# A minibinder against Group-specific protein: interface review

## The starting design and how it sits

The target is Group-specific protein, possibly a single domain of it: MKEVTLVFKSGAKASFTAAQFKTIINGFGSIEKIEWDTKGLSKQLVHLNKHNIDAIFVEDIVEKESKEPDHPIEDVYGCEIKQDDKYFVFGQDIVLKENLTEYLIEQHNVECFKAV

The starting design is a minibinder of 94 residues: SAERFRRMVARRQQGSQMILNLWRRDGVSQADTDALQRGVDFYLRQLNQLLRELEATSDPGRAARIEEQLYEVRRQSMELNRAALEARHAFKAQ

Computed backbone of the complex, before any changes:
Amino acid sequence: MKEVTLVFKSGAKASFTAAQFKTIINGFGSIEKIEWDTKGLSKQLVHLNKHNIDAIFVEDIVEKESKEPDHPIEDVYGCEIKQDDKYFVFGQDIVLKENLTEYLIEQHNVECFKAV
Amino acid sequence: SAERFRRMVARRQQGSQMILNLWRRDGVSQADTDALQRGVDFYLRQLNQLLRELEATSDPGRAARIEEQLYEVRRQSMELNRAALEARHAFKAQ
């Protein structure tokens, strides 16, 4: 996916997203052809007069894949799980080590005693 | 897509409710519980507003910016929950 900015001789600017945007330059350094694909996008480029363009800027947009870590993001209490945290897995529930005693007492009715 | 973030916001709400239930059950001071409730409500309002904005836009650029804001608010909300449980553990250790 690419973000394209056109600067026209009038000074106007237009920006749009395209799946493809390509310029073909002839042997004299002039734009021979412009090819684009905006099919299926919210803004489609329908017509373009190449002779009115002063400059073209193209930036690759890497679709944001979640760069979430391989470990769970949060435990059952909504606490963030950070690198090197220890956690337990109880079926669908992820439980931080610091929250394990509370989880066992509250969700599994485990009794907790103090040795006196 | 907006459905992914809708599920994320629902998960945030569920986890926050579990912490609030723990605080109310243990008789933690009403003032501290109210403060936690206000913090939870603040972040959930932000997430729900951003989700509505994401659902309303068809502009990919604006959608991407809203998604970044959703991730940032999620991070802040998760930090609140962790701080709340750390404070609870310290309270119970006394």

Every statement about binding rests on a prediction, and the structures too are computed, not measured. Target residues are always marked as such, and all others belong to the binder.

Helices 1 and 3 lie against a target loop. On helix 1, R11 and R12 form salt bridges with target E74, while M18, I19 and L22 gather around target Y77 and R25 pairs with target E106. On helix 3, M78, N81, R82 and L85 follow the loop, with N81 and R82 hydrogen bonding to its backbone. R74 pairs with target E68, and at the other end R88 and H89 meet a target helix.

Each variant is made from, and compared with, the working design, meaning the best predicted binder so far.

## The target loop and its acidic surroundings

R25Y with M78K scores below the starting design. R25 normally pairs with target E106, and M78 rests against target I73 and E80. Tyrosine cannot keep the salt bridge, and lysine puts a charge where a nonpolar chain packed. Either could matter, but the variant cannot be placed reliably enough to tell.

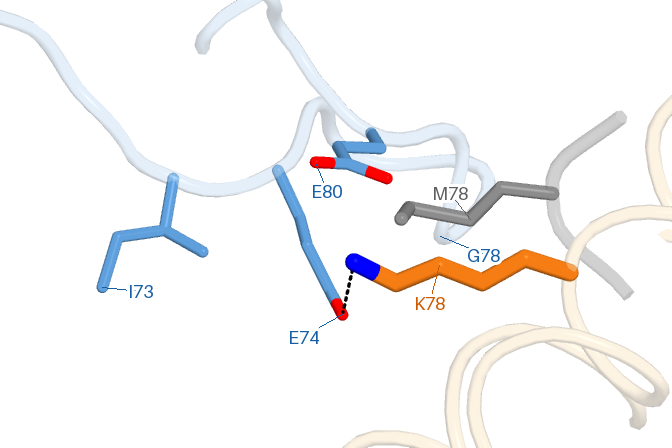
M78K near target I73, E74, G78 and E80, with the old side chain in gray, the new one in orange and target residues in blue. Dashes in these pictures mark polar contacts in a single prediction; some don't hold up in repeat predictions, and the text doesn't count them.

R4M leaves the prediction about level, and the working design keeps its arginine. Neither side chain makes a lasting target contact from this early position in helix 1, which probably explains why losing the charge matters so little.

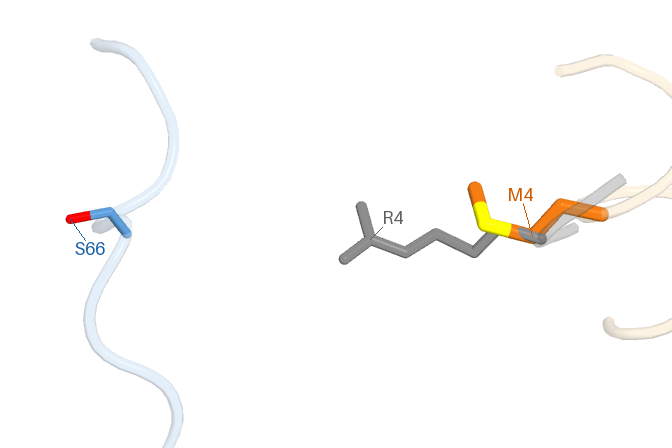
R4M, shown with target S66.

Combining G15L with R74A gives a predicted loss. G15, on helix 1, only grazes target V76, Y77 and G78, and there may be no room for leucine so near the loop. Alanine at 74 gives up the salt bridge to target E68. With no dependable pose, crowding and lost charge remain equally plausible.

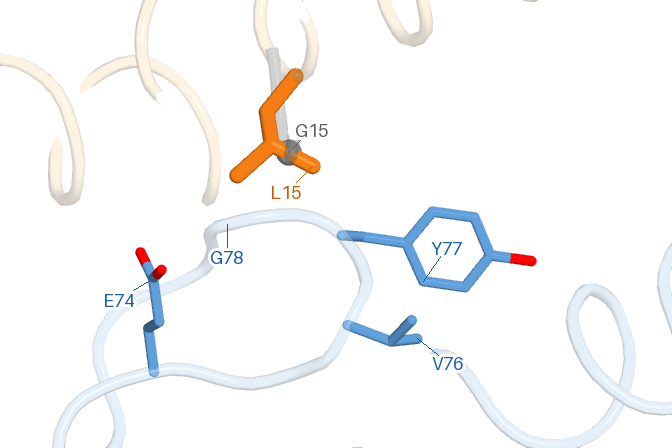
G15L beside target E74, V76, Y77 and G78.

The variant with R12S and D59F is a poorer predicted binder, and its placement is uncertain. R12 both pairs with target E74 and hydrogen bonds to the backbone of target G78, a span serine cannot cover. D59, in a binder loop, merely brushes target S42, so the arginine is the likelier cause, although it is not changed alone.

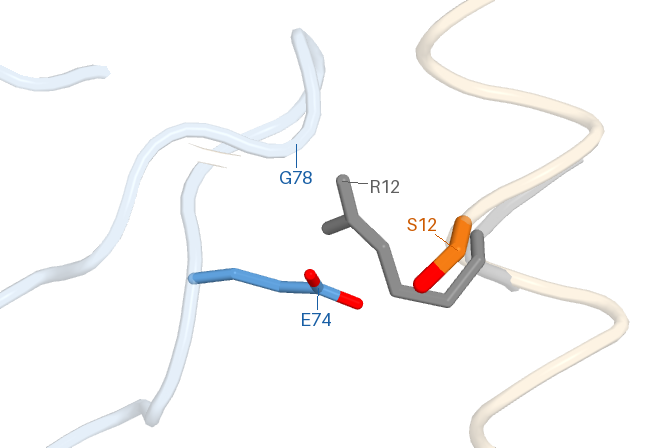
R12S with target E74 and G78.

With E68M and R82V, the modelled interface deteriorates. Binder E68 hardly reaches target K64, whereas R82 lies against target C79, hydrogen bonds to the backbone of target E80 and pairs with target D85. The new contacts are unresolved, but valine has no side-chain group that could supply either polar interaction.

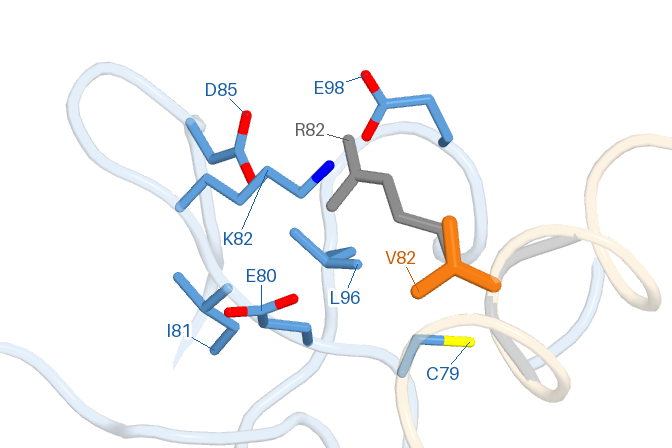
R82V laid onto the earlier design's pose, near target C79, E80, K82 and D85.

E68H with R82E also scores below the working design, without settling into a clear pose. R82 sits near the like charge of target K82, so reversing it might seem attractive. Glutamate, however, would face target D85 and could not donate the backbone hydrogen bond, costs that may outweigh any relief. The histidine's share is unknown.

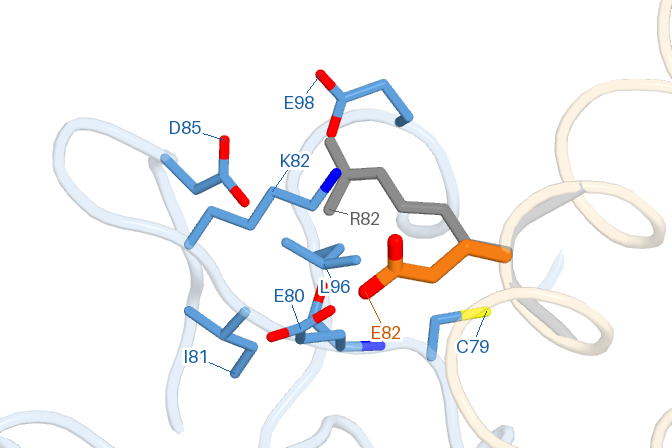
R82E laid onto the earlier design's pose, among target E80, K82, D85 and E98.

## Helix 1 and its neighbours on helix 3

R11P with D26H brings a predicted gain, and both mutations enter the working design. D26 lay near the like charge of target E102; histidine removes that charge and hydrogen bonds to target E106. Proline gives up R11's contact with target E74. Elsewhere, Y71 gains packing against target E68, L22 leaves target Y77, and R82 loses its bonds to target E80 and D85. Relief of repulsion at 26 is a reasonable explanation, though the two mutations are not separated.

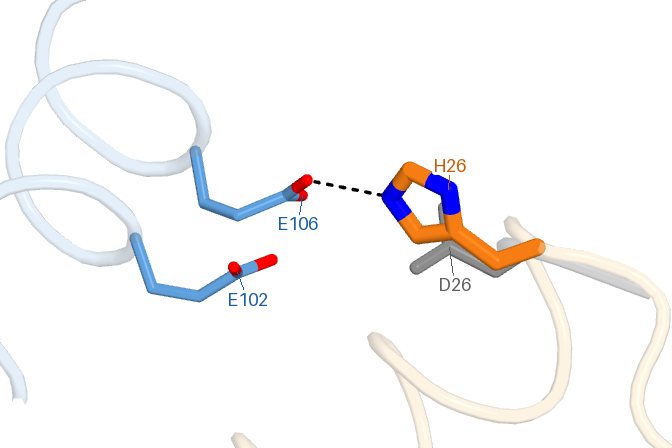
D26H with target E102 and E106, the old binder laid onto the new pose.

A variant carrying L22H and H26N is less likely to bind, by the model. L22 lies along target E102 and E106, and H26 bonds to the latter. Histidine may pack less well than leucine, and the shorter asparagine may miss the hydrogen bond, but there is no trustworthy structure to confirm either.

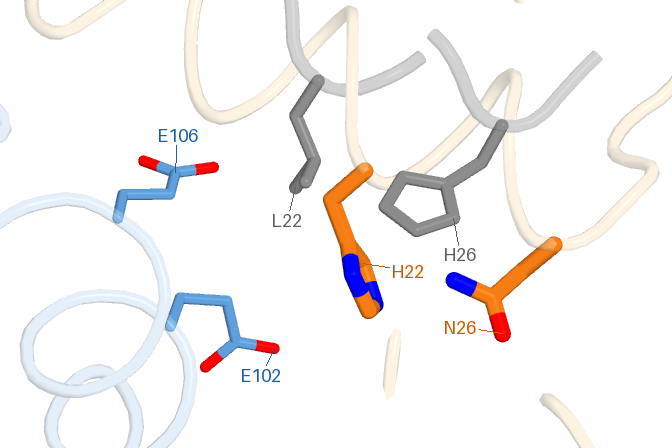
L22H and H26N beside target E102 and E106.

M18R together with M78R produces a large predicted loss. M18 nestles among target V76, Y77 and Q107, while M78 covers target I73 and E80. The variant has no well-defined pose. Arginine might seem suited to an acidic target, but these sites are partly hydrophobic, and burying charged groups in them is probably costly.

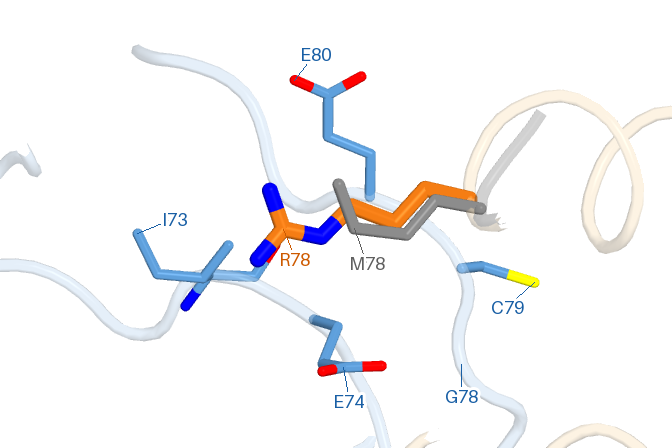
M78R laid onto the earlier design's pose, near target I73, E74 and E80.

R12M and Y71R make a poorer predicted binder, whose contacts cannot be assigned. Methionine keeps much of R12's length but cannot reproduce its bonds to target E74 and G78, which, as with serine, suggests that the charged tip matters. Arginine at 71 replaces a ring resting on target E68, and any attraction it adds does not rescue the pair.

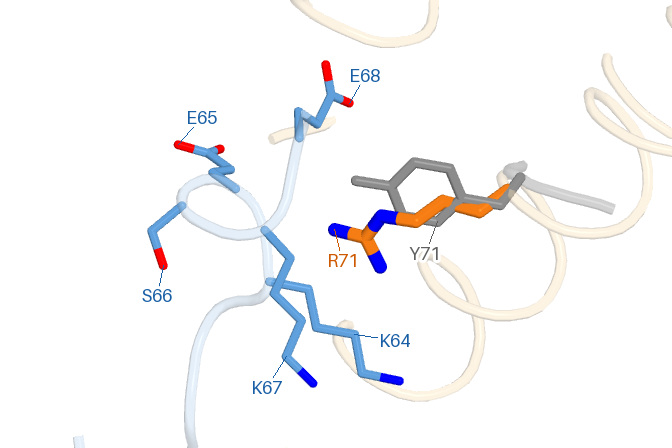
Y71R alongside target K64, E65, S66, K67 and E68.

## Where helix 3 meets the target helix

L85H alone scores below the working design. Leucine sits against target Y77 and C79, an aromatic and a sulfur-containing side chain. The model finds no firm placement for the variant, but a rigid, polar ring is plausibly a poor match for this largely nonpolar patch.

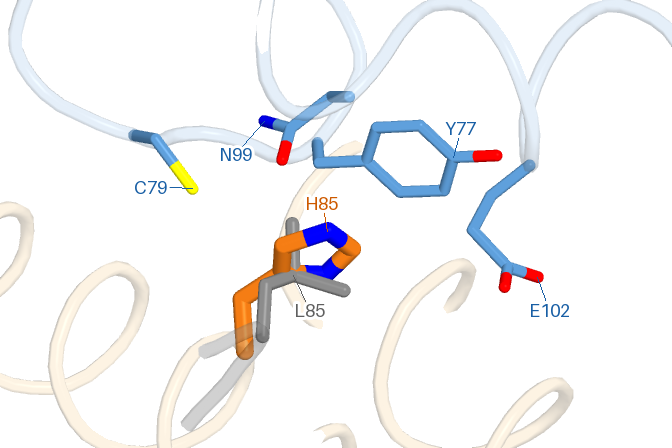
L85H with target Y77, C79, N99 and E102.

With L85M the modelled interface improves, and the mutation is carried forward. Methionine keeps the contacts with target Y77 and C79 and extends to target N99 and E102. Nearby, N81 gains packing against target C79, and R82 recovers its bonds to the target's E80 backbone and D85. A flexible, unbranched hydrophobic chain appears to fill the space between target loop and helix better than leucine.

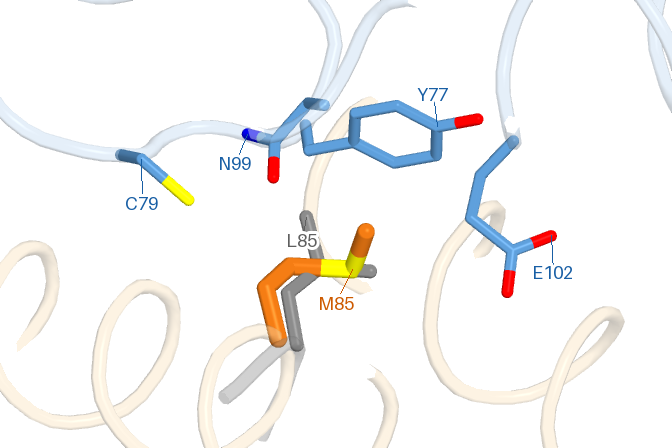
L85M with target Y77, C79, N99 and E102.

M85V with H89Y gives a predicted loss. The short valine reaches only target C79. Tyrosine gives up H89's hydrogen bonds to target N99 and the backbone of target E98, and just skims target E102. R25 gains packing against target E106, but the H26 bond to that residue disappears, as does a salt bridge from K92 to target E102. Both mutated sites lose contacts, so both may contribute.

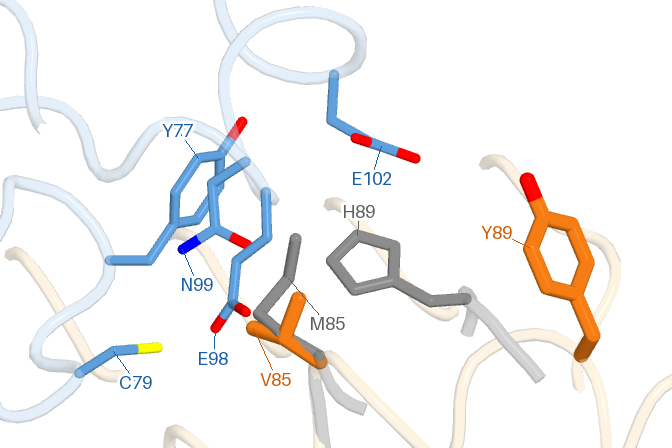
M85V and H89Y near target Y77, C79, E98, N99 and E102.

E79R with R88F scores above the working design and replaces it. E79 had no stable contact, whereas arginine forms a salt bridge with target E80. Phenylalanine gives up R88's salt bridge to target E102 but still lies against that residue, and M78 gains a backbone-to-backbone hydrogen bond with target E80. The gain could come from a closer hold on the loop, from the ring's packing, or from both.

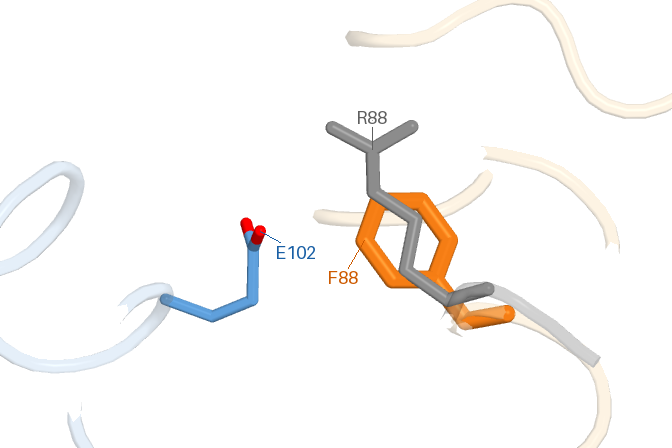
R88F beside target E102.

## The rim and centre of the loop interface

E68Y makes no appreciable difference to the prediction and is not kept. On helix 3, the glutamate only grazes target K67, and tyrosine is just as loosely associated with target I61 and V62. This tolerance suggests, without proving it, that the earlier losses involving position 68 owed more to the accompanying R82 mutations.

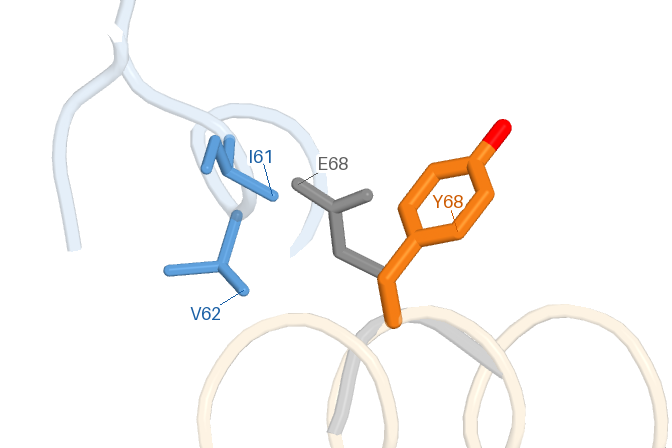
E68Y with target I61 and V62, the old binder laid onto the new pose.

The modelled interface deteriorates with N81K and F88S. Lysine still lies against target G78 and C79 but loses N81's hydrogen bond to the backbone of target Y77, and serine scarcely reaches target E102, where phenylalanine packed. On helix 1, R12 lets go of target G78 and H26 loses its bond to target E106. Either mutation may disturb how the binder seats.

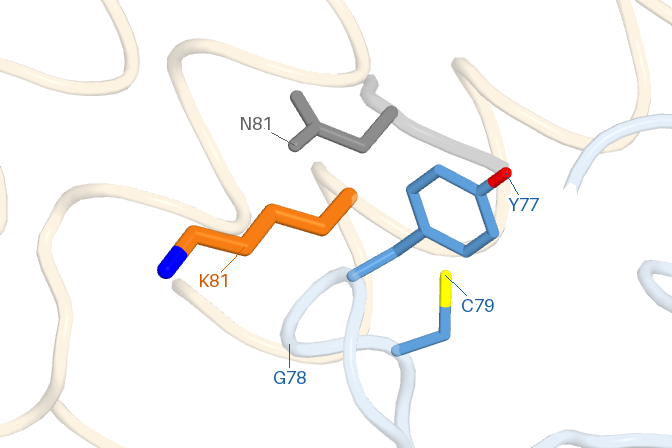
N81K against target Y77, G78 and C79.

R12D with S16N is far less likely to bind, by the model, and yields no credible pose. Aspartate puts a negative charge where R12 paired with target E74, and repulsion would explain a steeper fall than in the serine or methionine variants. S16 has only a glancing contact with target Y77, although a bulkier asparagine there could add to the loss.

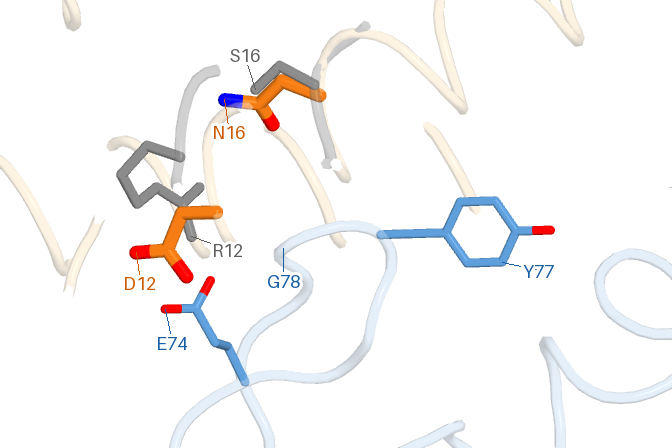
R12D and S16N laid onto the earlier design's pose, with target E74, Y77 and G78.

M78Y with M85S scores far below the working design. Tyrosine retains M78's packing against target I73, E74 and E80, along with the backbone hydrogen bond. Serine bonds to target N99 but leaves target Y77 and C79. R82 gains packing against target E80 and L96, while H26 loses its bond to target E106. The contacts point to lost hydrophobic packing at 85, though a cost from tyrosine cannot be excluded.

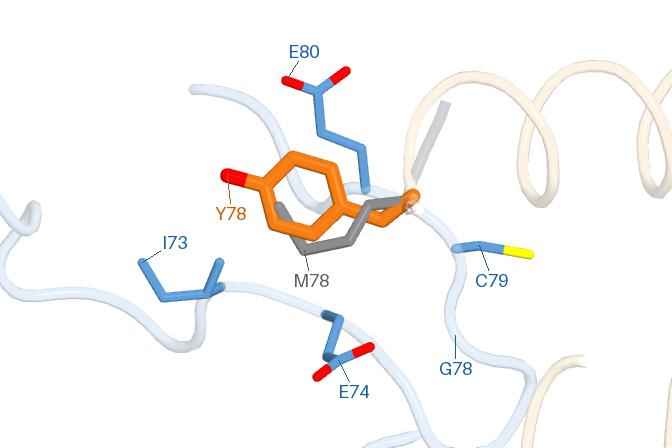
M78Y among target I73, E74, G78, C79 and E80.

N81H scores about level with the working design, so asparagine stays. Histidine preserves both the hydrogen bond to the backbone of target Y77 and the packing against target G78 and C79, although R12 loses its packing against target G78. Set beside the lysine variant, this suggests that position 81 suits a compact, well-placed hydrogen bond donor.

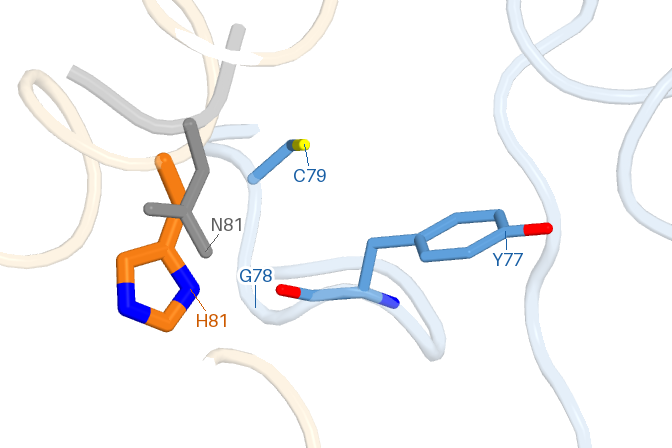
N81H against target Y77, G78 and C79.

## The whole interface

The best design carries R11P, D26H, E79R, L85M and R88F. It is a far better predicted binder than the start, with a confidently modelled interface.

Its sequence is: SAERFRRMVAPRQQGSQMILNLWRRHGVSQADTDALQRGVDFYLRQLNQLLRELEATSDPGRAARIEEQLYEVRRQSMRLNRAAMEAFHAFKAQ

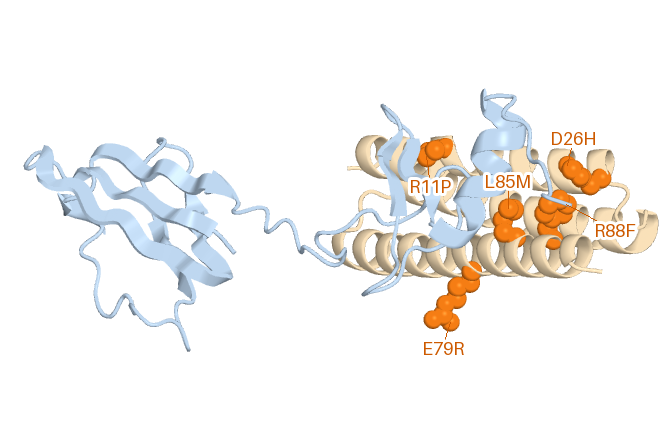
The final complex, with the target in pale blue, the binder in pale orange and side chains that differ from the start as orange spheres.

The predictions favor a hydrophobic centre on the target loop, with M18 and I19 at target Y77, M78 at target I73, and M85 spanning target Y77, C79 and N99. The evidence is cleanest at 85, where single mutations place methionine above leucine and histidine below it. Most other preferences are inferred from paired mutations.

Around that centre, they favor side chains that bond to the loop's backbone or meet its acids: arginine at 12 for target E74 and G78, arginine at 82 for target E80 and D85, and asparagine or histidine at 81. The best design also sets R74, R79, K92 and R25 against target E68, E80, E102 and E106 respectively. Along the target helix, it uses histidines at 26 and 89 for hydrogen bonds and sizeable nonpolar side chains at 22 and 88 for packing.

By the model, the changes to avoid are charges at 18 and 78, small or polar residues at 85, acids facing the target's acids at 12, 26 and 82, and possibly bulk at 15. Positions 4 and 68 appear to contribute little.